Client: A tryptophan sits on a strand of ribonuclease H from Alphaproteobacteria, the target for this 64-residue minibinder.

The target sequence is: MEEYVIYTDGACLGNPGPGGWAAVIIQRGTNEKIISGREADSTNNKMELLAVIKALESFEQKGKRVTVYTDSTYVYKGITAWIESWMKNKWRNSSGGAVKNKEMWVRLHGIAAAHTVRWLWVKAHNGDHYNEIVDRVARKEAASFTNCEPE

The starting binder is: DEDAEEARRYEEQFDALIEAAEELVKELEELDDDVEYYVVIEYDYNKKKFKLSIKRRRKKKKRR

Consultant: Every gain, loss or tie I describe is a computational estimate, as is every structure. The parent sequence always means the best design so far.

Client: Does Phe14Tyr, in the binder's first helix, bring about stronger binding than the start?

Consultant: No, predicted binding weakens. Neither sequence settles into a reliable complex, so contacts cannot explain the added hydroxyl's cost. Phe14 stays.

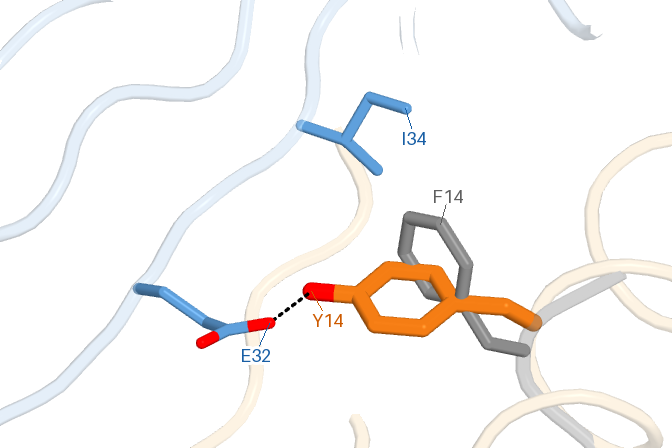
Phe14Tyr near target Glu32 and Ile34, with the old binder overlaid on the new placement: old side chain gray, new orange, target residues blue. Here and below, any dashes link polar atoms that lie close in one sampled model; some don't hold up in repeat predictions, and the text doesn't count them.

Client: Is it correct to say that Tyr10Ile, in the same helix, outperforms the parent sequence?

Consultant: Yes, it is predicted to do far better. A credible complex now appears, with Ile10 against target Ala81. A compact hydrophobic side chain may suit that small helical residue in this sequence. Ile10 is carried forward.

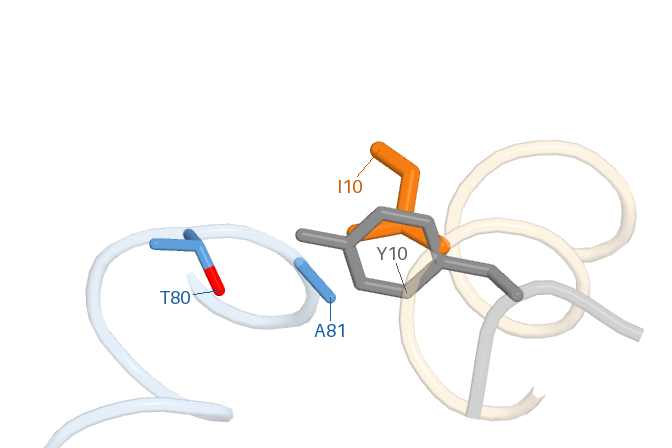
Tyr10Ile with target Thr80 and Ala81.

Client: Does Tyr43Trp, on the binder's first strand, strengthen or weaken the complex?

Consultant: It weakens the modelled complex greatly. Tyr43 rests against target Thr80 and makes a hydrogen bond involving backbone with target Tyr76. With tryptophan, the docking becomes uncertain. Perhaps the larger ring fits poorly among its present neighbors.

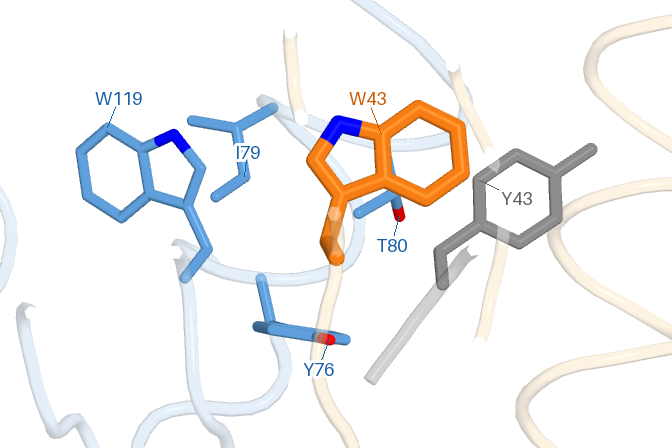
Tyr43Trp with target Tyr76, Ile79, Thr80 and Trp119.

Client: Does Asp3Leu, early in the helix, give stronger binding?

Consultant: No, predicted binding matches the parent sequence. Leucine still touches target Ser85 and Lys88 but gives up the salt bridge to Lys88. Binder Ala7 and Arg8 gain contact with target Trp82, while binder Lys51 nears the like-charged target Arg118. These changes may cancel, and Asp3 stays.

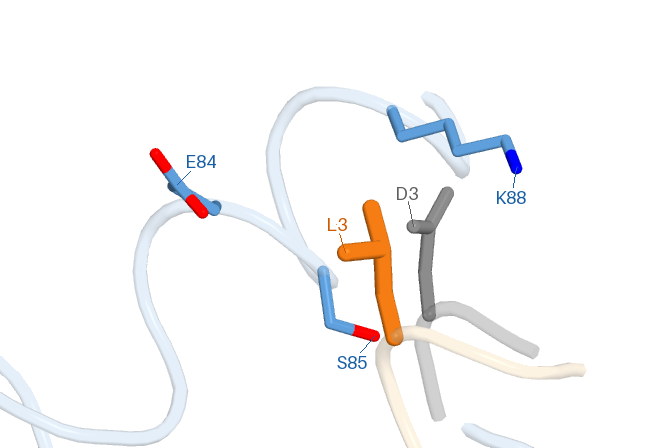
Asp3Leu with target Glu84, Ser85 and Lys88.

Client: Does the Ala7Leu design, a helical turn further along, outperform the parent sequence?

Consultant: It underperforms by a wide margin in the prediction. Ala7 nestles against target Ala81, whereas leucine leaves no dependable binding arrangement. The current packing may lack room for it.

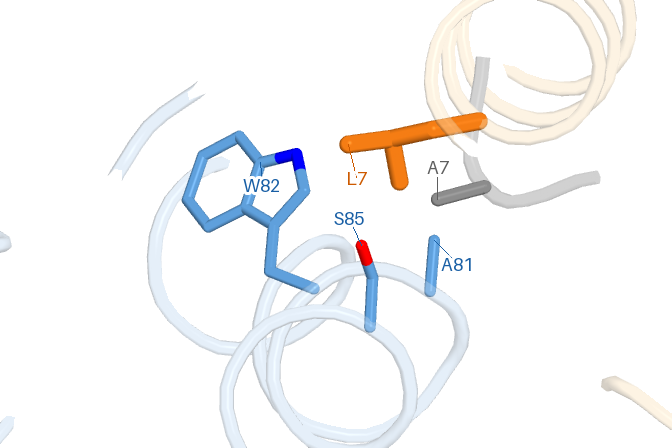
Ala7Leu with target Ala81, Trp82 and Ser85.

Client: Does Ile10Leu + Glu22Leu + Tyr43Met strengthen or weaken the complex?

Consultant: It weakens it sharply in the model, leaving no trustworthy placement. In the parent sequence, Ile10 meets target Ala81, helical Glu22 forms a salt bridge with target Lys123, and Tyr43 engages target Tyr76 and Thr80. Branching, charge and a ring all change together, so no single replacement can be blamed.

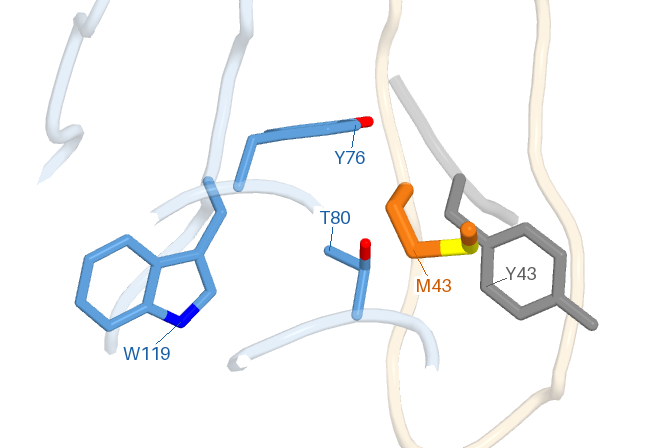
Tyr43Met with target Tyr76, Thr80 and Trp119.

Client: Does Val39Phe, on the first strand, bring about stronger binding?

Consultant: Yes, stronger binding is predicted. Both residues lie against target Trp121, and the broader aromatic surface may cover it better. The gain comes despite losing this position's backbone hydrogen bond with target Lys123 and binder Tyr38's contact with target Asn126. Phe39 joins Ile10 in the parent sequence.

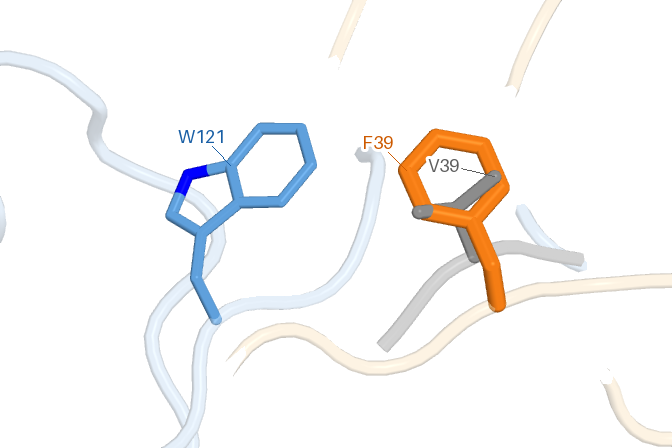
Val39Phe with target Trp121.

Client: Would you say Ile41Leu, on that same strand, outperforms it?

Consultant: No, it is expected to underperform. Both residues touch target Trp121 and pair with its backbone, so the contacts don't explain the decline. Isoleucine's branching near the backbone generally suits strands, which may matter here. Ile41 stays.

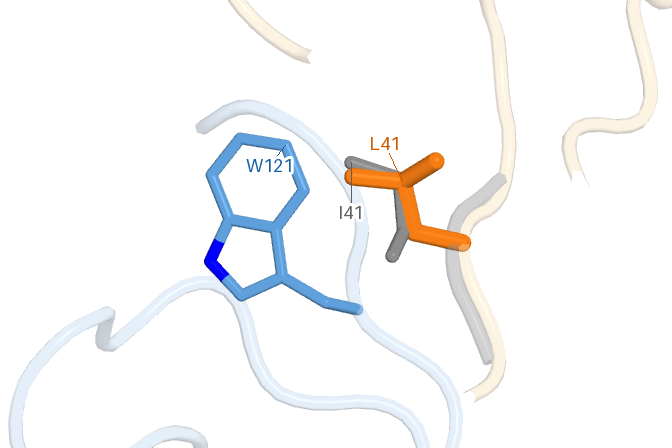
Ile41Leu with target Trp121.

Client: Does Glu22Asp + Val40Ile + Glu42Asn strengthen or weaken the complex?

Consultant: It weakens the computed complex. The shorter Asp22 keeps the salt bridge to target Lys123 but loses the packing against it. On the strand, Ile40 adds target Tyr69 to valine's partners, Leu120 and Val122. Neutral Asn42 still touches target Arg118 and Leu120 but loses the salt bridge to Arg118. The losses may outweigh the added contact, though the effects cannot be separated.

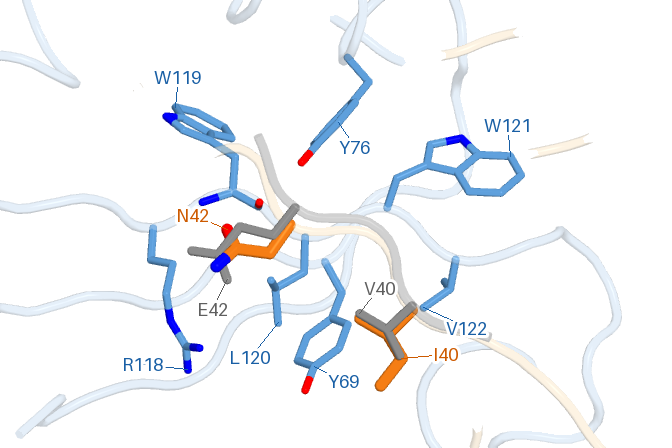
Glu42Asn and Val40Ile with target Tyr69, Arg118, Leu120 and Val122.

Client: Does Glu42Tyr alone bring about stronger binding?

Consultant: No, predicted binding falls steeply. Tyrosine keeps target Leu120 but loses both the packing and the salt bridge with target Arg118. Together with the asparagine design, this suggests that the arginine favors a negatively charged partner. Glu42 stays.

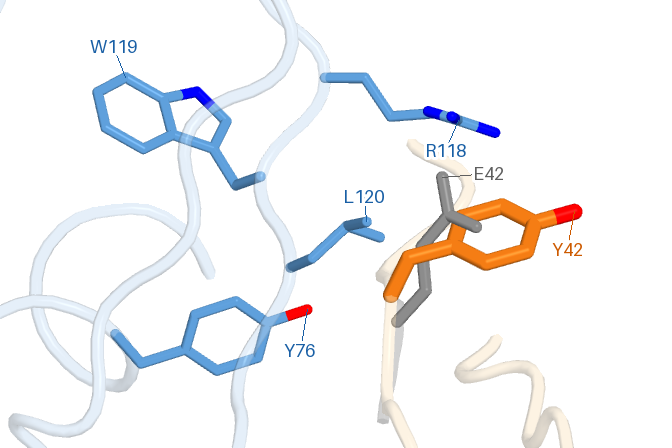
Glu42Tyr with target Arg118, Trp119 and Leu120.

Client: Is it correct that Ala7Leu + Ile10Tyr + Tyr43Trp outperforms the parent sequence?

Consultant: Yes, it does so in the prediction. Position 7 trades target Ala81 for Trp82, a broad hydrophobic partner for leucine. Tyr10 keeps Ala81, reaches target Lys77 and hydrogen-bonds to target Thr80. Trp43 retains tyrosine's interactions and adds packing against target Tyr76. Binder Val40 gains target Tyr69, while binder Asp3 loses its packing against target Lys88 and binder Tyr45 loses a hydrogen bond to target Ile79's backbone.

All three are carried forward, although each residue fared far worse than its alternative earlier. They may fit only together, or depend on Phe39, which those earlier designs lack. None earns individual credit.

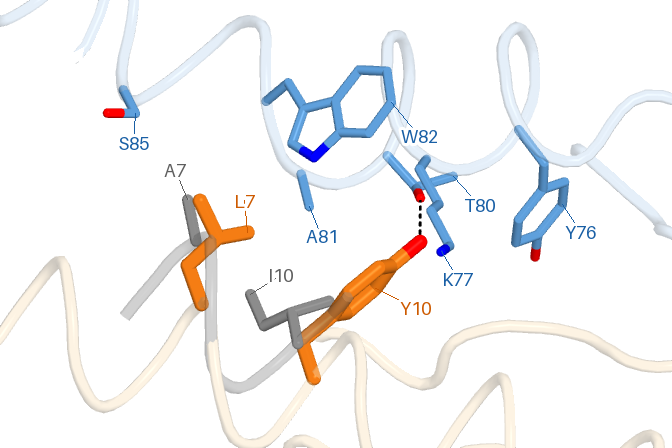
Ile10Tyr and Ala7Leu with target Lys77, Thr80, Ala81 and Trp82.

Client: Does Lys62His, in the binder's tail, strengthen or weaken the complex?

Consultant: Neither, as modelled. Neither residue makes lasting contact with the target, which probably explains the tie. Lys62 stays.

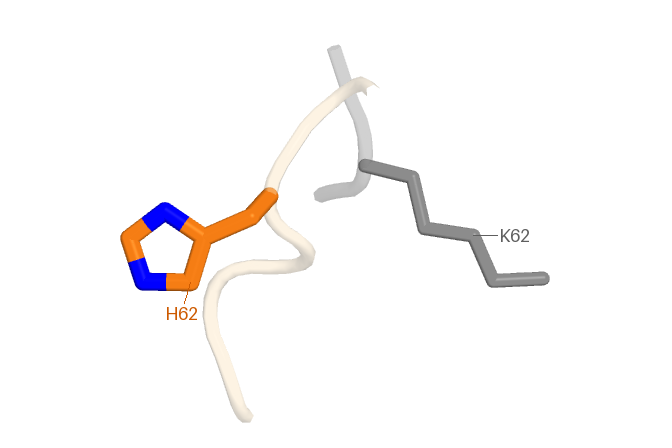
Lys62His with the old binder overlaid on the new placement and no target residue near enough to draw.

Client: Does Glu6Asp, in the helix, give stronger binding?

Consultant: No, expected binding is about the same. The replacement shortens a side chain with no persistent target partner and preserves its charge. Glu6 stays.

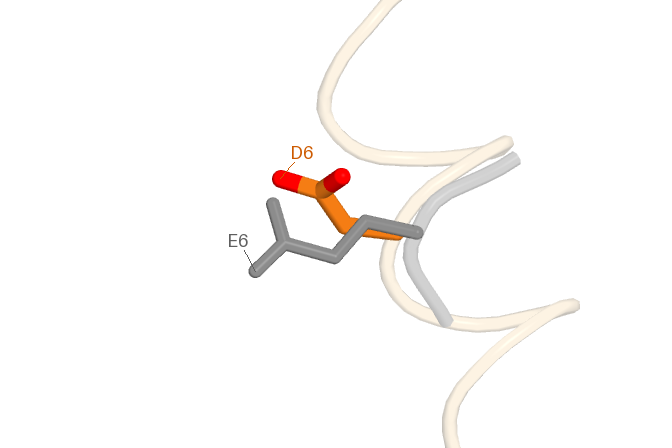
Glu6Asp, with no target residue close enough to show.

Client: Does Asp1Asn + Asp3Leu + Arg9Asn outperform the parent sequence?

Consultant: No, it is computed to underperform. Leu3 swaps the salt bridge with target Lys88 for packing against Ser85 and Lys88. Terminal position 1 and helical position 9 have no stable target contact before or after. Asp3Leu alone is neutral in an earlier parent sequence, so the cause is unclear; asparagine's poor helix propensity at position 9 might contribute.

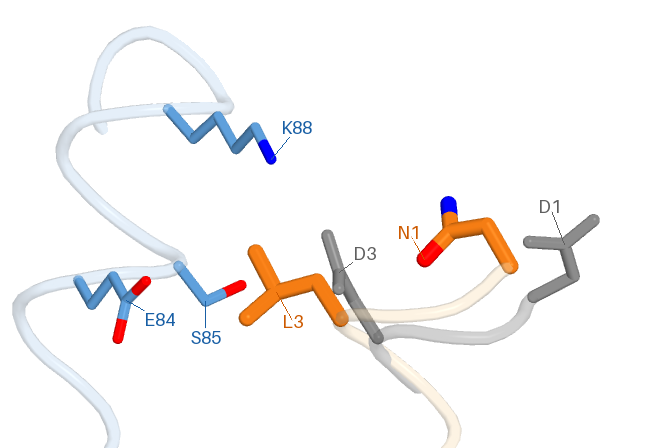
Asp3Leu and Asp1Asn with target Glu84, Ser85 and Lys88.

Client: Does Phe39Ile strengthen or weaken the complex?

Consultant: It does neither in the prediction. Isoleucine keeps target Trp121, touches target Lys123 and restores the backbone hydrogen bond there. Binder Tyr38 gains target Ala124, but binder Val40 loses target Tyr69 and Val122, and binder Trp43 loses target Thr80. Apparently a sizeable hydrophobic residue can serve here without a ring. Phe39 stays.

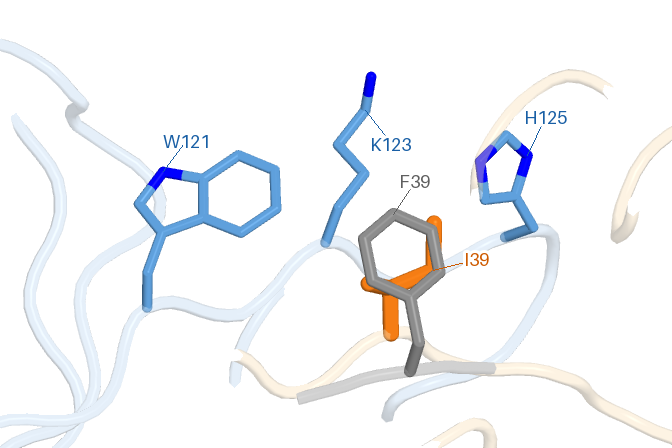
Phe39Ile with target Trp121, Lys123 and His125.

Client: Does Glu22Lys + Phe39Asp + Tyr45Phe bring about stronger binding?

Consultant: No, predicted binding weakens. Lys22 loses glutamate's hold on target Lys123, plausibly through charge repulsion. Asp39 only grazes target Trp121, Val122 and Lys123, while Phe45, in a loop, keeps tyrosine's contact with target Thr80. Binder Leu7 gains target Ala81 and binder Tyr38 gains target Asn126, but binder Val40 loses target Tyr69. The changes at 22 and 39 are likely causes, though neither is isolated.

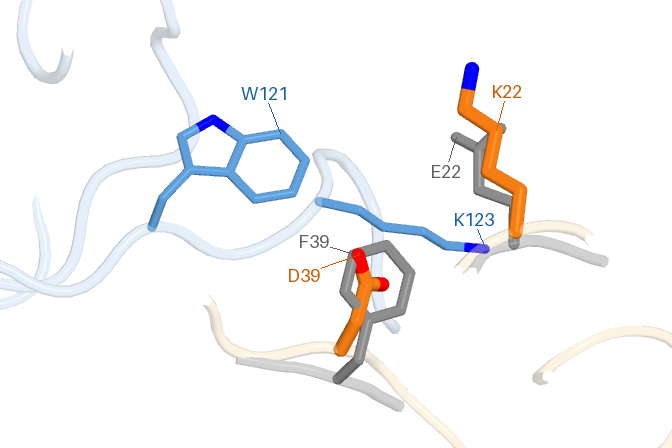
Phe39Asp and Glu22Lys with target Trp121 and Lys123.

Client: Which design is best overall?

Consultant: The one carrying Ala7Leu + Val39Phe + Tyr43Trp relative to the start, with Tyr10 restored. It is predicted to bind far better than the start, through a confidently modelled interface.

Its sequence is: DEDAEELRRYEEQFDALIEAAEELVKELEELDDDVEYYFVIEWDYNKKKFKLSIKRRRKKKKRR

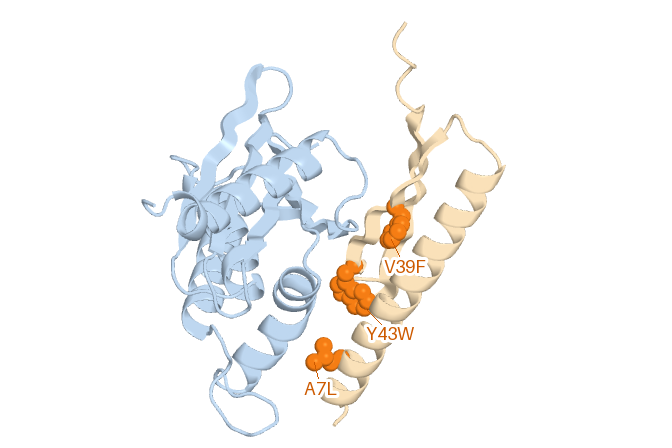
The final complex, with the target pale blue, the binder pale orange and side chains differing from the start as orange spheres.

Client: What does this target want from a binder?

Consultant: The predictions favor a binder strand paired with the target's backbone at Trp121, with binder Phe14, Ile18, Ile41 and a phenylalanine or isoleucine at 39 gathered around that tryptophan. Binder Val40 covers target Tyr69, Leu120 and Val122. Against the target's helical patch from Tyr76 to Trp82, they favor Leu7, Tyr10 and Trp43 as a set.

Acidic binder residues meet the surrounding positive charges: Glu42 at target Arg118, Glu22 at Lys123, and the untested Glu11 and Asp15 at Lys77. Of these, Glu42 has the clearest support.

The predictions argue against losing that glutamate, putting leucine at 41, or enlarging 7 or 43 in isolation. More tentatively, they disfavor a positive charge at 22 or an acid at 39.